Researcher: A tyrosine stands out among the leucines and isoleucines on a long helical face of our target, Mediator of RNA polymerase II transcription subunit 22, from Endopterygota.

The target sequence, possibly just one domain, is: MHRNLPQNKEALLKSYTTRLKEDVKSMLENFEEIIKLAKGENDSQLNRMTQIEQDTFEMQVRAANIVRAGESLMKLVSDIKQYLILNDFPSVNEAITQNSKLFRTKQQECDQKLMSLRDDIAADLYDLEDEYFTSIYK

The starting minibinder, with two helices and 70 residues, is: MRRSSSSSGTRRILGRIISFFSAFFSLALSVADILEELYDDDDDDDDDDEKEEILEKLDSIEAGLSVLIS

In silico complex, binder last:
Amino acid sequence: MHRNLPQNKEALLKSYTTRLKEDVKSMLENFEEIIKLAKGENDSQLNRMTQIEQDTFEMQVRAANIVRAGESLMKLVSDIKQYLILNDFPSVNEAITQNSKLFRTKQQECDQKLMSLRDDIAADLYDLEDEYFTSIYK
Amino acid sequence: MRRSSSSSGTRRILGRIISFFSAFFSLALSVADILEELYDDDDDDDDDDEKEEILEKLDSIEAGLSVLIS
């Protein structure tokens, strides 16, 4: 089996860097859009009922993207750990197999928790929009 | 238009969201530092202590992400 040329290592590290940059960019874009929704910058474009429905849907999309970015970063960290273990100790193949199984189980647990967080964030933001619009409609 | 009295609940929820993003970006910066370290000093085979330190940092980042999403 052919492997472990410097080119393979550099390409792998570049891949990790690219994945990190994409996760950060996605999180930053969603943060900016959530701040814009909280400020109400889109109020002048549509009537209030359509605006509320669009804001609620966009918040749900942003919450889903946040969960996806968190999952991606968790996977990236797991992959970097696996890479370091492989390179340091040729005799750690058994440990890597056990770690890979553990990481899959933990990833499944994190997916469930991130979905629950997504639902909680969406509910909190929906309640925030309700409170805001109820306050101004009195 | 009356907006001032309901803004405390809004500020609390926004504060939770800002704290979430701040924690995520702090963890992402830690990963970026680790990747740059791997790029620059990855040729030292005798530096097992440095790689163990990096693995410990990665474990700490994983723990932080687990807390963040709980």

How should I read your answers?

Modeller: Every structure and binding effect is computed, so treat each as a plausible guess rather than a measurement.

Researcher: Binder Glu62, in the second helix, lies against target Val77 and forms a salt bridge with Lys81. What does Glu62 to Asp do?

Modeller: Predicted affinity is about the same. The shorter acid has no steady contact and the binder shifts, so that bridge seems dispensable. The starting design remains the current lead.

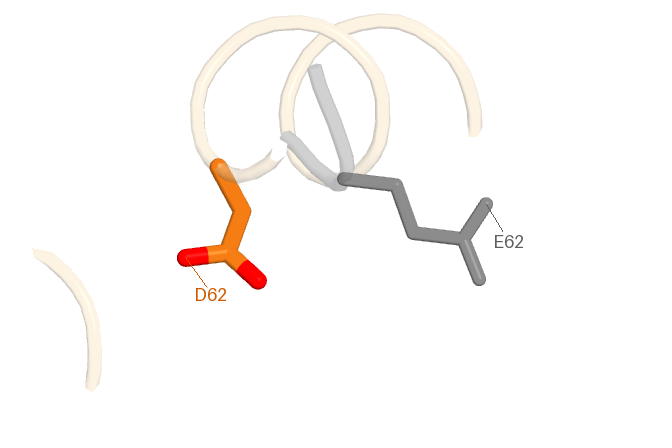
Glu62 to Asp, with no target residue near enough to draw; close-ups show old side chains gray, new ones orange and target residues blue. Each close-up shows one of several predicted models, with close polar atoms joined by dashes; a bond that most other predictions lack is treated as absent in the text.

Researcher: What about Arg16 to Val, Leu35 to Arg and Leu58 to Val? Arg16 has no steady partner, Leu35 in the first helix touches target Tyr16 and Ile80, and Leu58 in the second touches Ile80 and Lys81.

Modeller: This is a predicted loss, with no reliable placement of the binder. Adding charge and removing bulk around target Ile80 could both hurt, but their effects are inseparable.

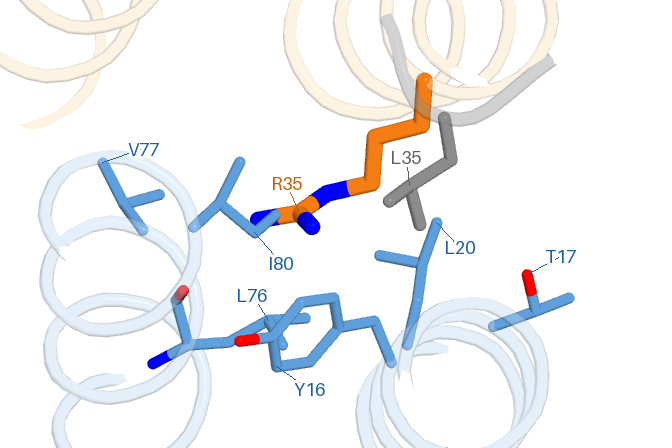
Leu35 to Arg amid target Tyr16, Leu20 and Ile80.

Researcher: And Arg3 to Gln, in the opening loop, where the arginine has no lasting contact?

Modeller: Predicted binding is essentially unchanged. Glutamine finds no partner either, and the current lead stays.

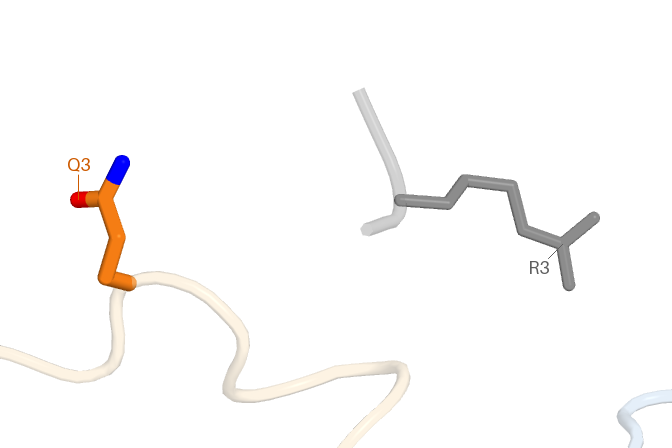
Arg3 to Gln, with no target residue close enough to show.

Researcher: Phe24, in the first helix, rests on target Asp23, Met27 and Leu73. How does Phe24 to His fare with Glu62 to Ser, at the bridge to Lys81?

Modeller: The pair is expected to give a weaker binder, and its position is uncertain. Since the bridge seemed dispensable, I suspect the polar histidine on a greasy patch, though neither change is isolated.

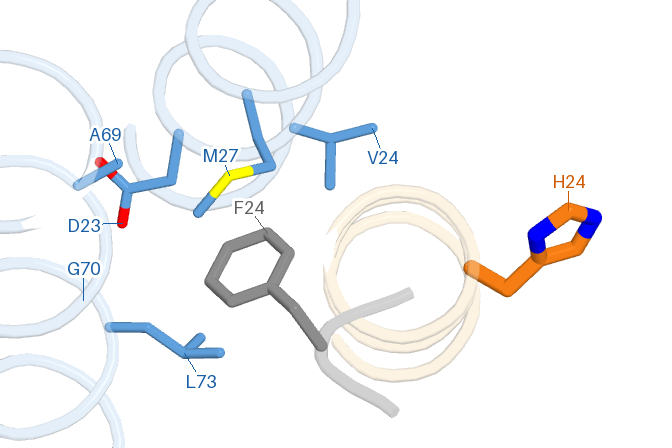
Phe24 to His near target Asp23, Met27 and Leu73.

Researcher: What follows from Ile17 to Val, where the first helix meets target Ile34?

Modeller: It is predicted to boost binding, and this becomes the current lead. Valine touches both target Phe31 and Ile34, while binder Phe21 trades target Ile34 and Ile66 for Leu28. The smaller side chain may let the helix settle differently.

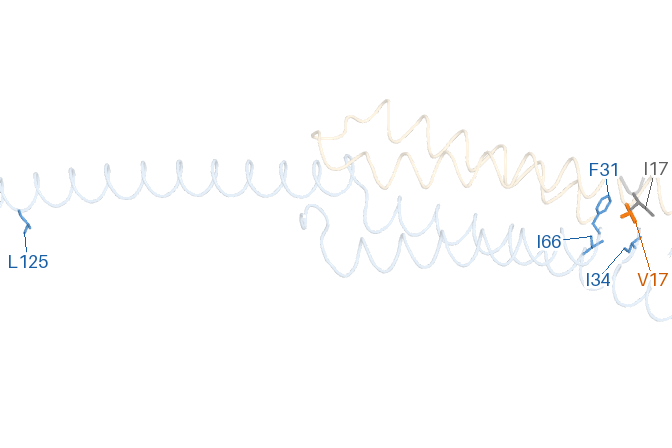
Ile17 to Val beside target Phe31 and Ile34.

Researcher: Asp41 sits in the loop between the helices without a steady partner. What about Asp41 to Ile?

Modeller: Predicted affinity is higher, so the change is kept. Isoleucine only grazes target Lys9, which hardly explains it. The binder also moves, bringing its Leu35 onto target Thr17, so the benefit may be indirect.

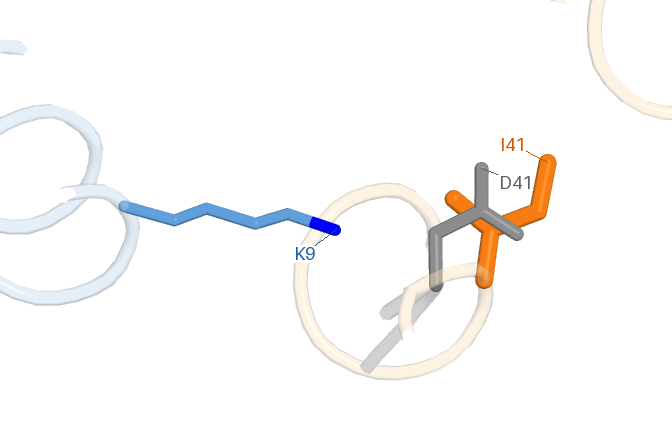
Asp41 to Ile near target Lys9.

Researcher: What about Ser6 to Leu with Ser66 to Lys? The first serine, in the first helix, brushes target Glu131, and the other, in the second, brushes Met74.

Modeller: Together they bring a predicted gain and join the current lead. Leu6 just reaches target Tyr132, while Lys66 lies against Met74, plausibly using its long hydrocarbon stem. Binder Phe20 also picks up target Val67. Neither change can claim the credit alone.

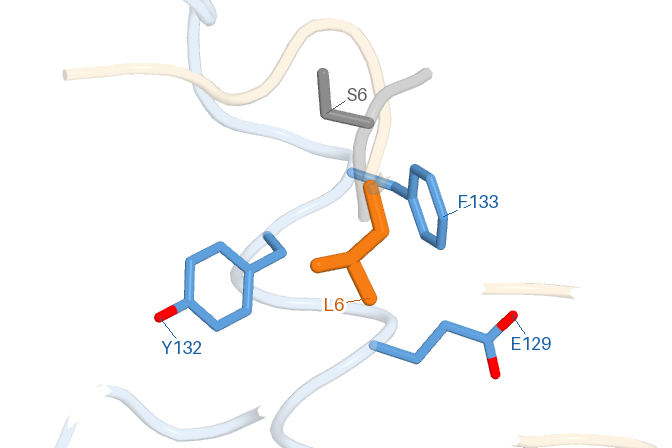
Ser6 to Leu near target Glu129, Tyr132 and Phe133.

Researcher: Lys51, in the second helix, now hydrogen bonds to the backbone of target Leu84 and Asn87 and touches Phe89. What does Lys51 to Arg do?

Modeller: Predicted binding holds about level, and the change is not adopted. Arginine forms a salt bridge with target Asp88 in place of those contacts, apparently an even trade.

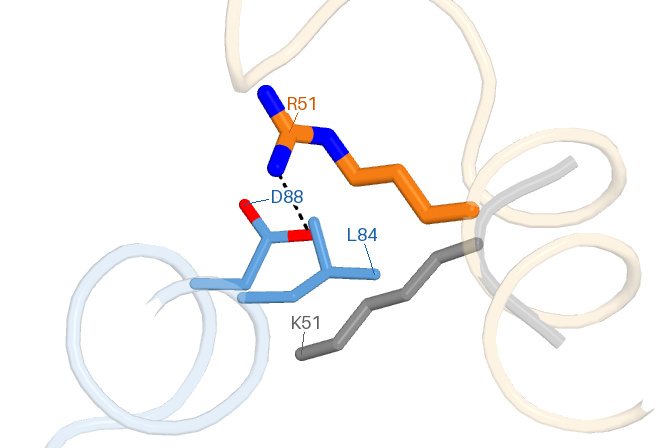
Lys51 to Arg beside target Leu84 and Asp88.

Researcher: And Leu6 to Lys with Leu38 to Ile? Leu6 skims target Tyr132. Leu38, late in the first helix, nestles against target Leu13, Leu84 and Phe89, with a backbone hydrogen bond to Lys9.

Modeller: That combination is predicted to diminish binding. Lys6 has no steady partner, and Ile38 keeps the two leucines but loses Phe89 and the hydrogen bond. Branching nearer the backbone may fit poorly here, though the changes come together.

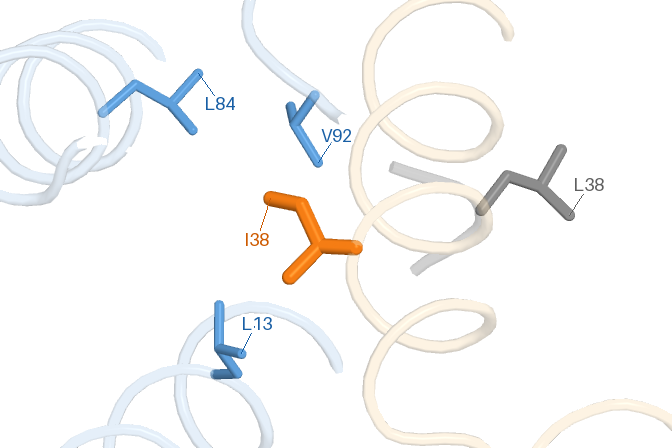
Leu38 to Ile among target Leu13, Leu84 and Val92.

Researcher: In the first helix, Ser5 has no stable contact and Phe20 covers target Met27, Ile66 and Val67. What about Ser5 to Tyr with Phe20 to Val?

Modeller: Predicted affinity is lower. Tyr5 reaches target Met49, Val20 makes only glancing contact with Ile66 and Val67, and binder Lys51 slips off target Phe89. Either change could be responsible for the shift.

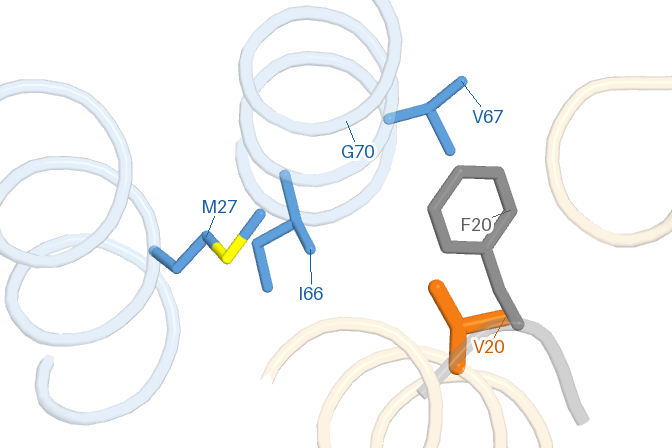
Phe20 to Val facing target Met27, Ile66 and Val67.

Researcher: Leu55, in the second helix, sits on target Lys81, Leu84 and Ile85. How does Leu55 to His fare?

Modeller: It is expected to be a weaker binder. Histidine keeps Leu84 and Ile85 and hydrogen bonds to target Asp88, but loses Lys81. The new bond probably cannot repay putting a polar ring on a hydrophobic patch.

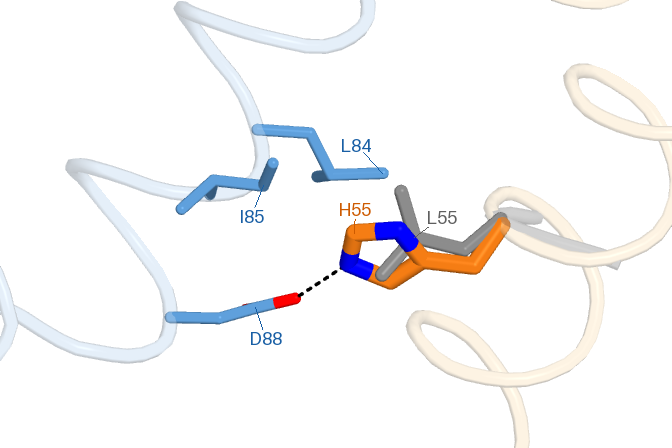
Leu55 to His beside target Leu84, Ile85 and Asp88.

Researcher: What about Arg3 to Ser, Leu35 to Gly and Leu55 to Pro? Arg3 now lies along target Asp130 to Phe133, with hydrogen bonds to the backbone. Leu35 touches target Tyr16, Thr17 and Ile80, and Leu55 has its same patch.

Modeller: The predicted loss is large, and no dependable binding arrangement emerges. Glycine and proline both give up leucine packing and tend to destabilize helices, a likely cause, although Arg3 is removed too.

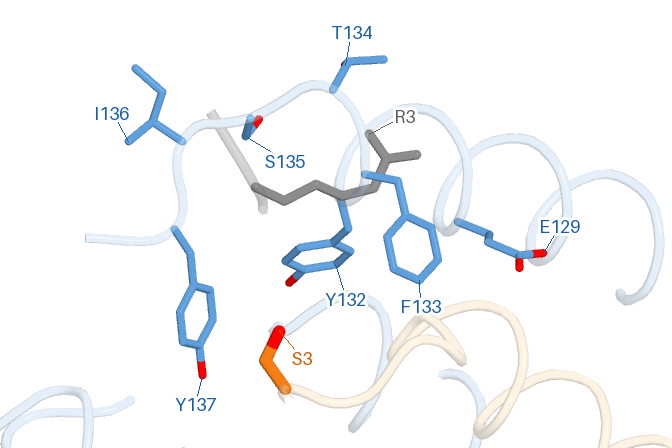
Arg3 to Ser near target Glu129, Tyr132 and Phe133.

Researcher: And Leu6 to Lys, Phe25 to Met and Lys51 to Arg? Leu6 grazes target Tyr132, Phe25 in the first helix touches Leu114, and Lys51 contacts Leu84, Asn87 and Phe89.

Modeller: This design is expected to be a stronger binder and becomes the current lead. Lys6 brushes target Ile52, Met25 rests on Val24, and Arg51 bridges to Asp88 while bonding to the Asn87 backbone. Arg51 alone was neutral, so flexible Met25 may be helping, but that is not isolated. Lys6 appearing here also makes Ile38 the likelier cause of the earlier loss.

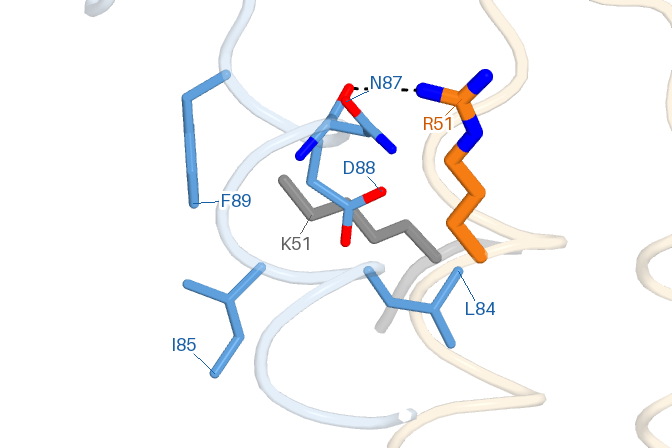
Lys51 to Arg near target Leu84, Asn87, Asp88 and Phe89.

Researcher: Phe21, in the first helix, presses against target Met27, Leu28 and Phe31. What does Phe21 to Met do?

Modeller: There is little predicted difference, so Phe21 stays. Methionine keeps the same partners, suggesting that hydrophobic bulk matters more here than an aromatic ring.

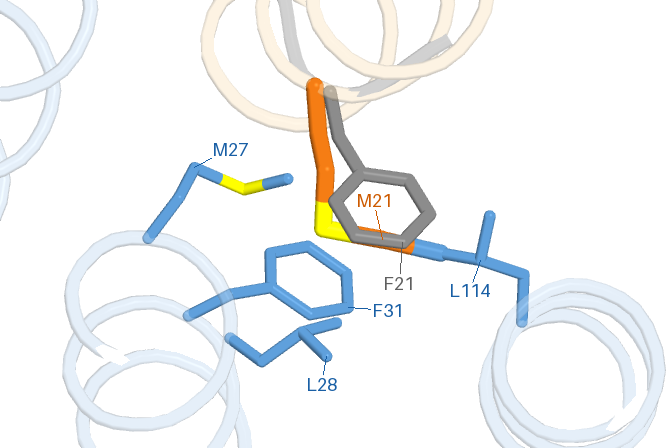
Phe21 to Met against target Met27, Leu28 and Phe31.

Researcher: What about Leu38 to Phe, where the leucine touches target Leu13 and Leu84?

Modeller: Predicted affinity is far lower. The ring touches both leucines, but the binder shifts, its Ile41 losing a backbone hydrogen bond to target Lys9 and its Arg51 losing packing on Asp88. Taken with the isoleucine result, this suggests a spot that is particular about shape.

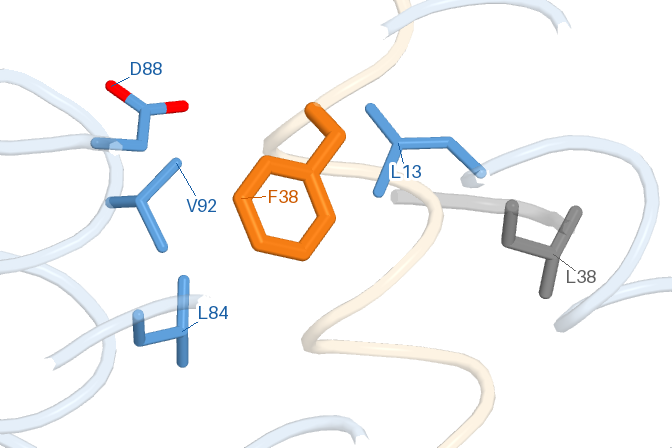
Leu38 to Phe among target Leu13, Leu84, Asp88 and Val92.

Researcher: And Phe20 to Ala, at the contact with target Met27, Ile66 and Val67?

Modeller: Predicted binding scarcely moves, and the current lead stands. Alanine has no steady contact, but binder Phe24 moves onto target Ile66, perhaps compensating. Losing this ring is therefore not enough to explain the earlier design with Val20 and Tyr5.

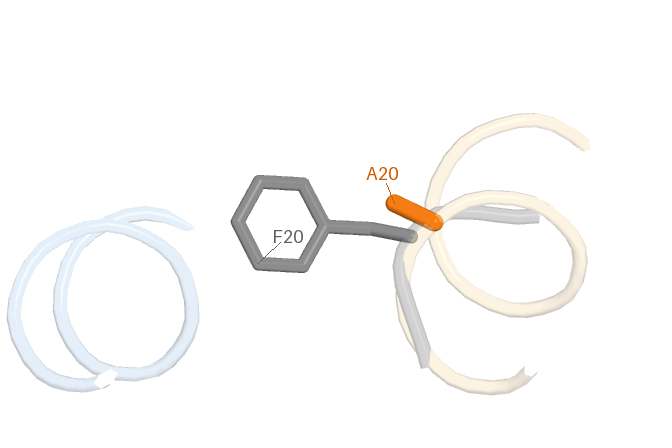
Phe20 to Ala, with no target residue within drawing range.

Researcher: What about Ile13 to Phe, Phe20 to Arg and Val31 to Ile, all in the first helix? Ile13 now lacks a steady partner, Phe20 has the contacts just described, and Val31 touches target Leu20.

Modeller: They give a predicted gain, and all enter the current lead. Phe13 spreads over target Met59, Gln60 and Ala63, Arg20 keeps Val67, and Ile31 adds Leu73 and Val77 to Leu20. The larger hydrophobic side chains probably fill unused space, though I cannot divide the credit.

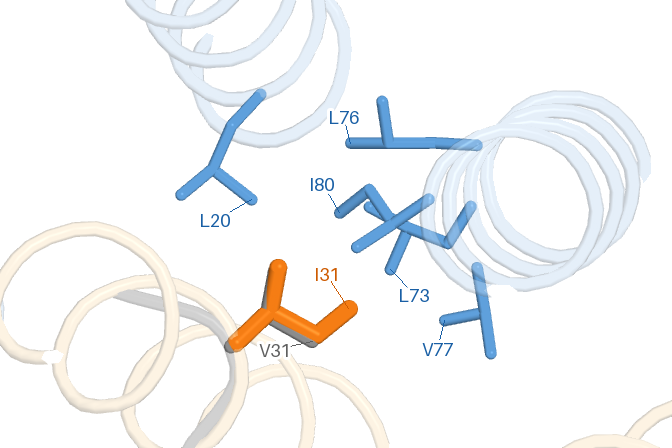
Val31 to Ile among target Leu20, Leu73 and Val77.

Researcher: How about Met25 to Ile, Leu35 to Trp and Leu58 to Phe? Met25 touches target Val24 and Met27, Leu35 touches Tyr16 and Thr17, and Leu58 touches Val77, Ile80 and Lys81.

Modeller: These are predicted to diminish binding. Ile25 trades target Val24 for Ile121, Trp35 reaches Leu13 and Ile80 and hydrogen bonds to Thr17, and Phe58 adds Leu84. However, binder Leu38 loses target Leu13 and its bond to Lys9. The big rings may crowd their neighbours, although no single change is shown to be the cause.

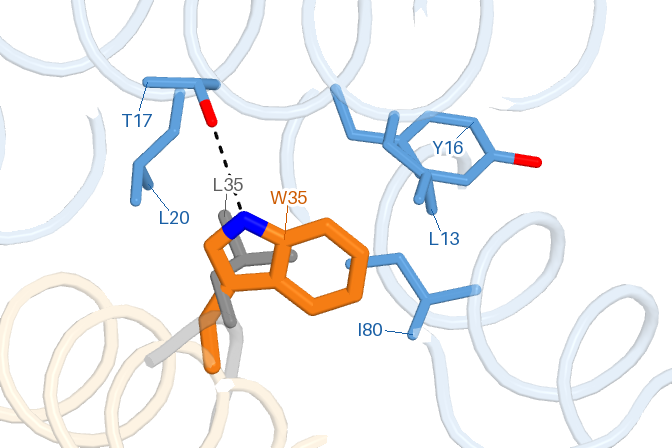
Leu35 to Trp near target Leu13, Tyr16, Thr17 and Ile80.

Researcher: What about Lys6 to Asp, Met25 to Gln and Leu65 to Gln? Lys6 skims target Met49, Met25 rests on Val24 and Met27, and Leu65 in the second helix covers Leu73 and Met74.

Modeller: This is expected to be a much weaker binder. Asp6 has no steady contact, Gln25 only grazes target Met27, and Gln65 keeps just Met74. Binder Leu38 also loses target Leu84. Polar amides probably suit these oily surfaces poorly, though the acid may contribute.

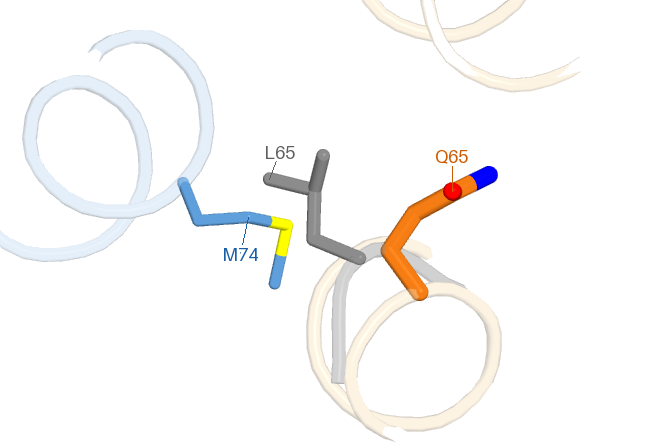
Leu65 to Gln beside target Met74.

Researcher: Which design comes out best overall?

Modeller: The one that introduces Phe13, Arg20 and Ile31, and also carries Lys6, Val17, Met25, Ile41, Arg51 and Lys66. Its predicted affinity is far higher than the starting design's, and its interface is modelled with confidence.

Its sequence is: MRRSSKSSGTRRFLGRVISRFSAFMSLALSIADILEELYDIDDDDDDDDEREEILEKLDSIEAGLKVLIS

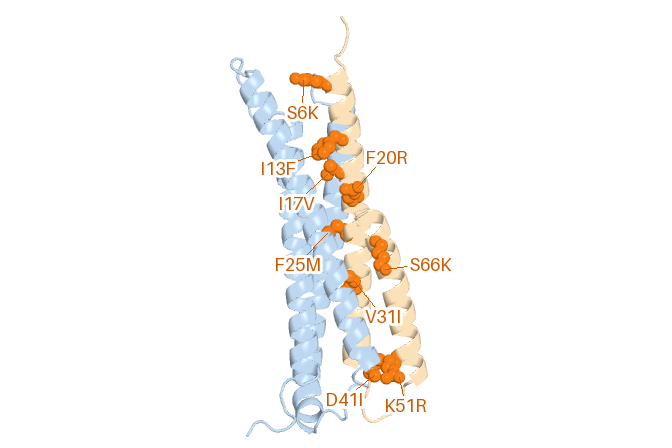
The final complex, with the target pale blue, the binder pale orange and side chains that differ from the start as orange spheres.

Researcher: So what does this target want from a binder?

Modeller: The predictions favor a long hydrophobic face, with each side chain sized to its spot. On the binder's first helix, Phe13 covers target Met59 and Ala63, compact Val17 meets Phe31 and Ile34, and Ile31 reaches Leu20, Leu73 and Val77. Binder Phe21, Phe24 and Met25 surround target Met27, with methionine also acceptable at 21.

They favor leucine at binder positions 35, 38, 55, 58 and 65, facing the stretch from target Leu13 and Tyr16 across to Leu73, Ile80 and Leu84. The clearest evidence is at 38 and 55, where single changes bring predicted losses. Binder position 20 can do without its ring, lysine or arginine serves at 51 near target Asp88, and the bridge from 62 to target Lys81 looks optional. The predictions argue against polar groups, helix breakers or oversized rings at those leucines, even when the replacement makes new contacts.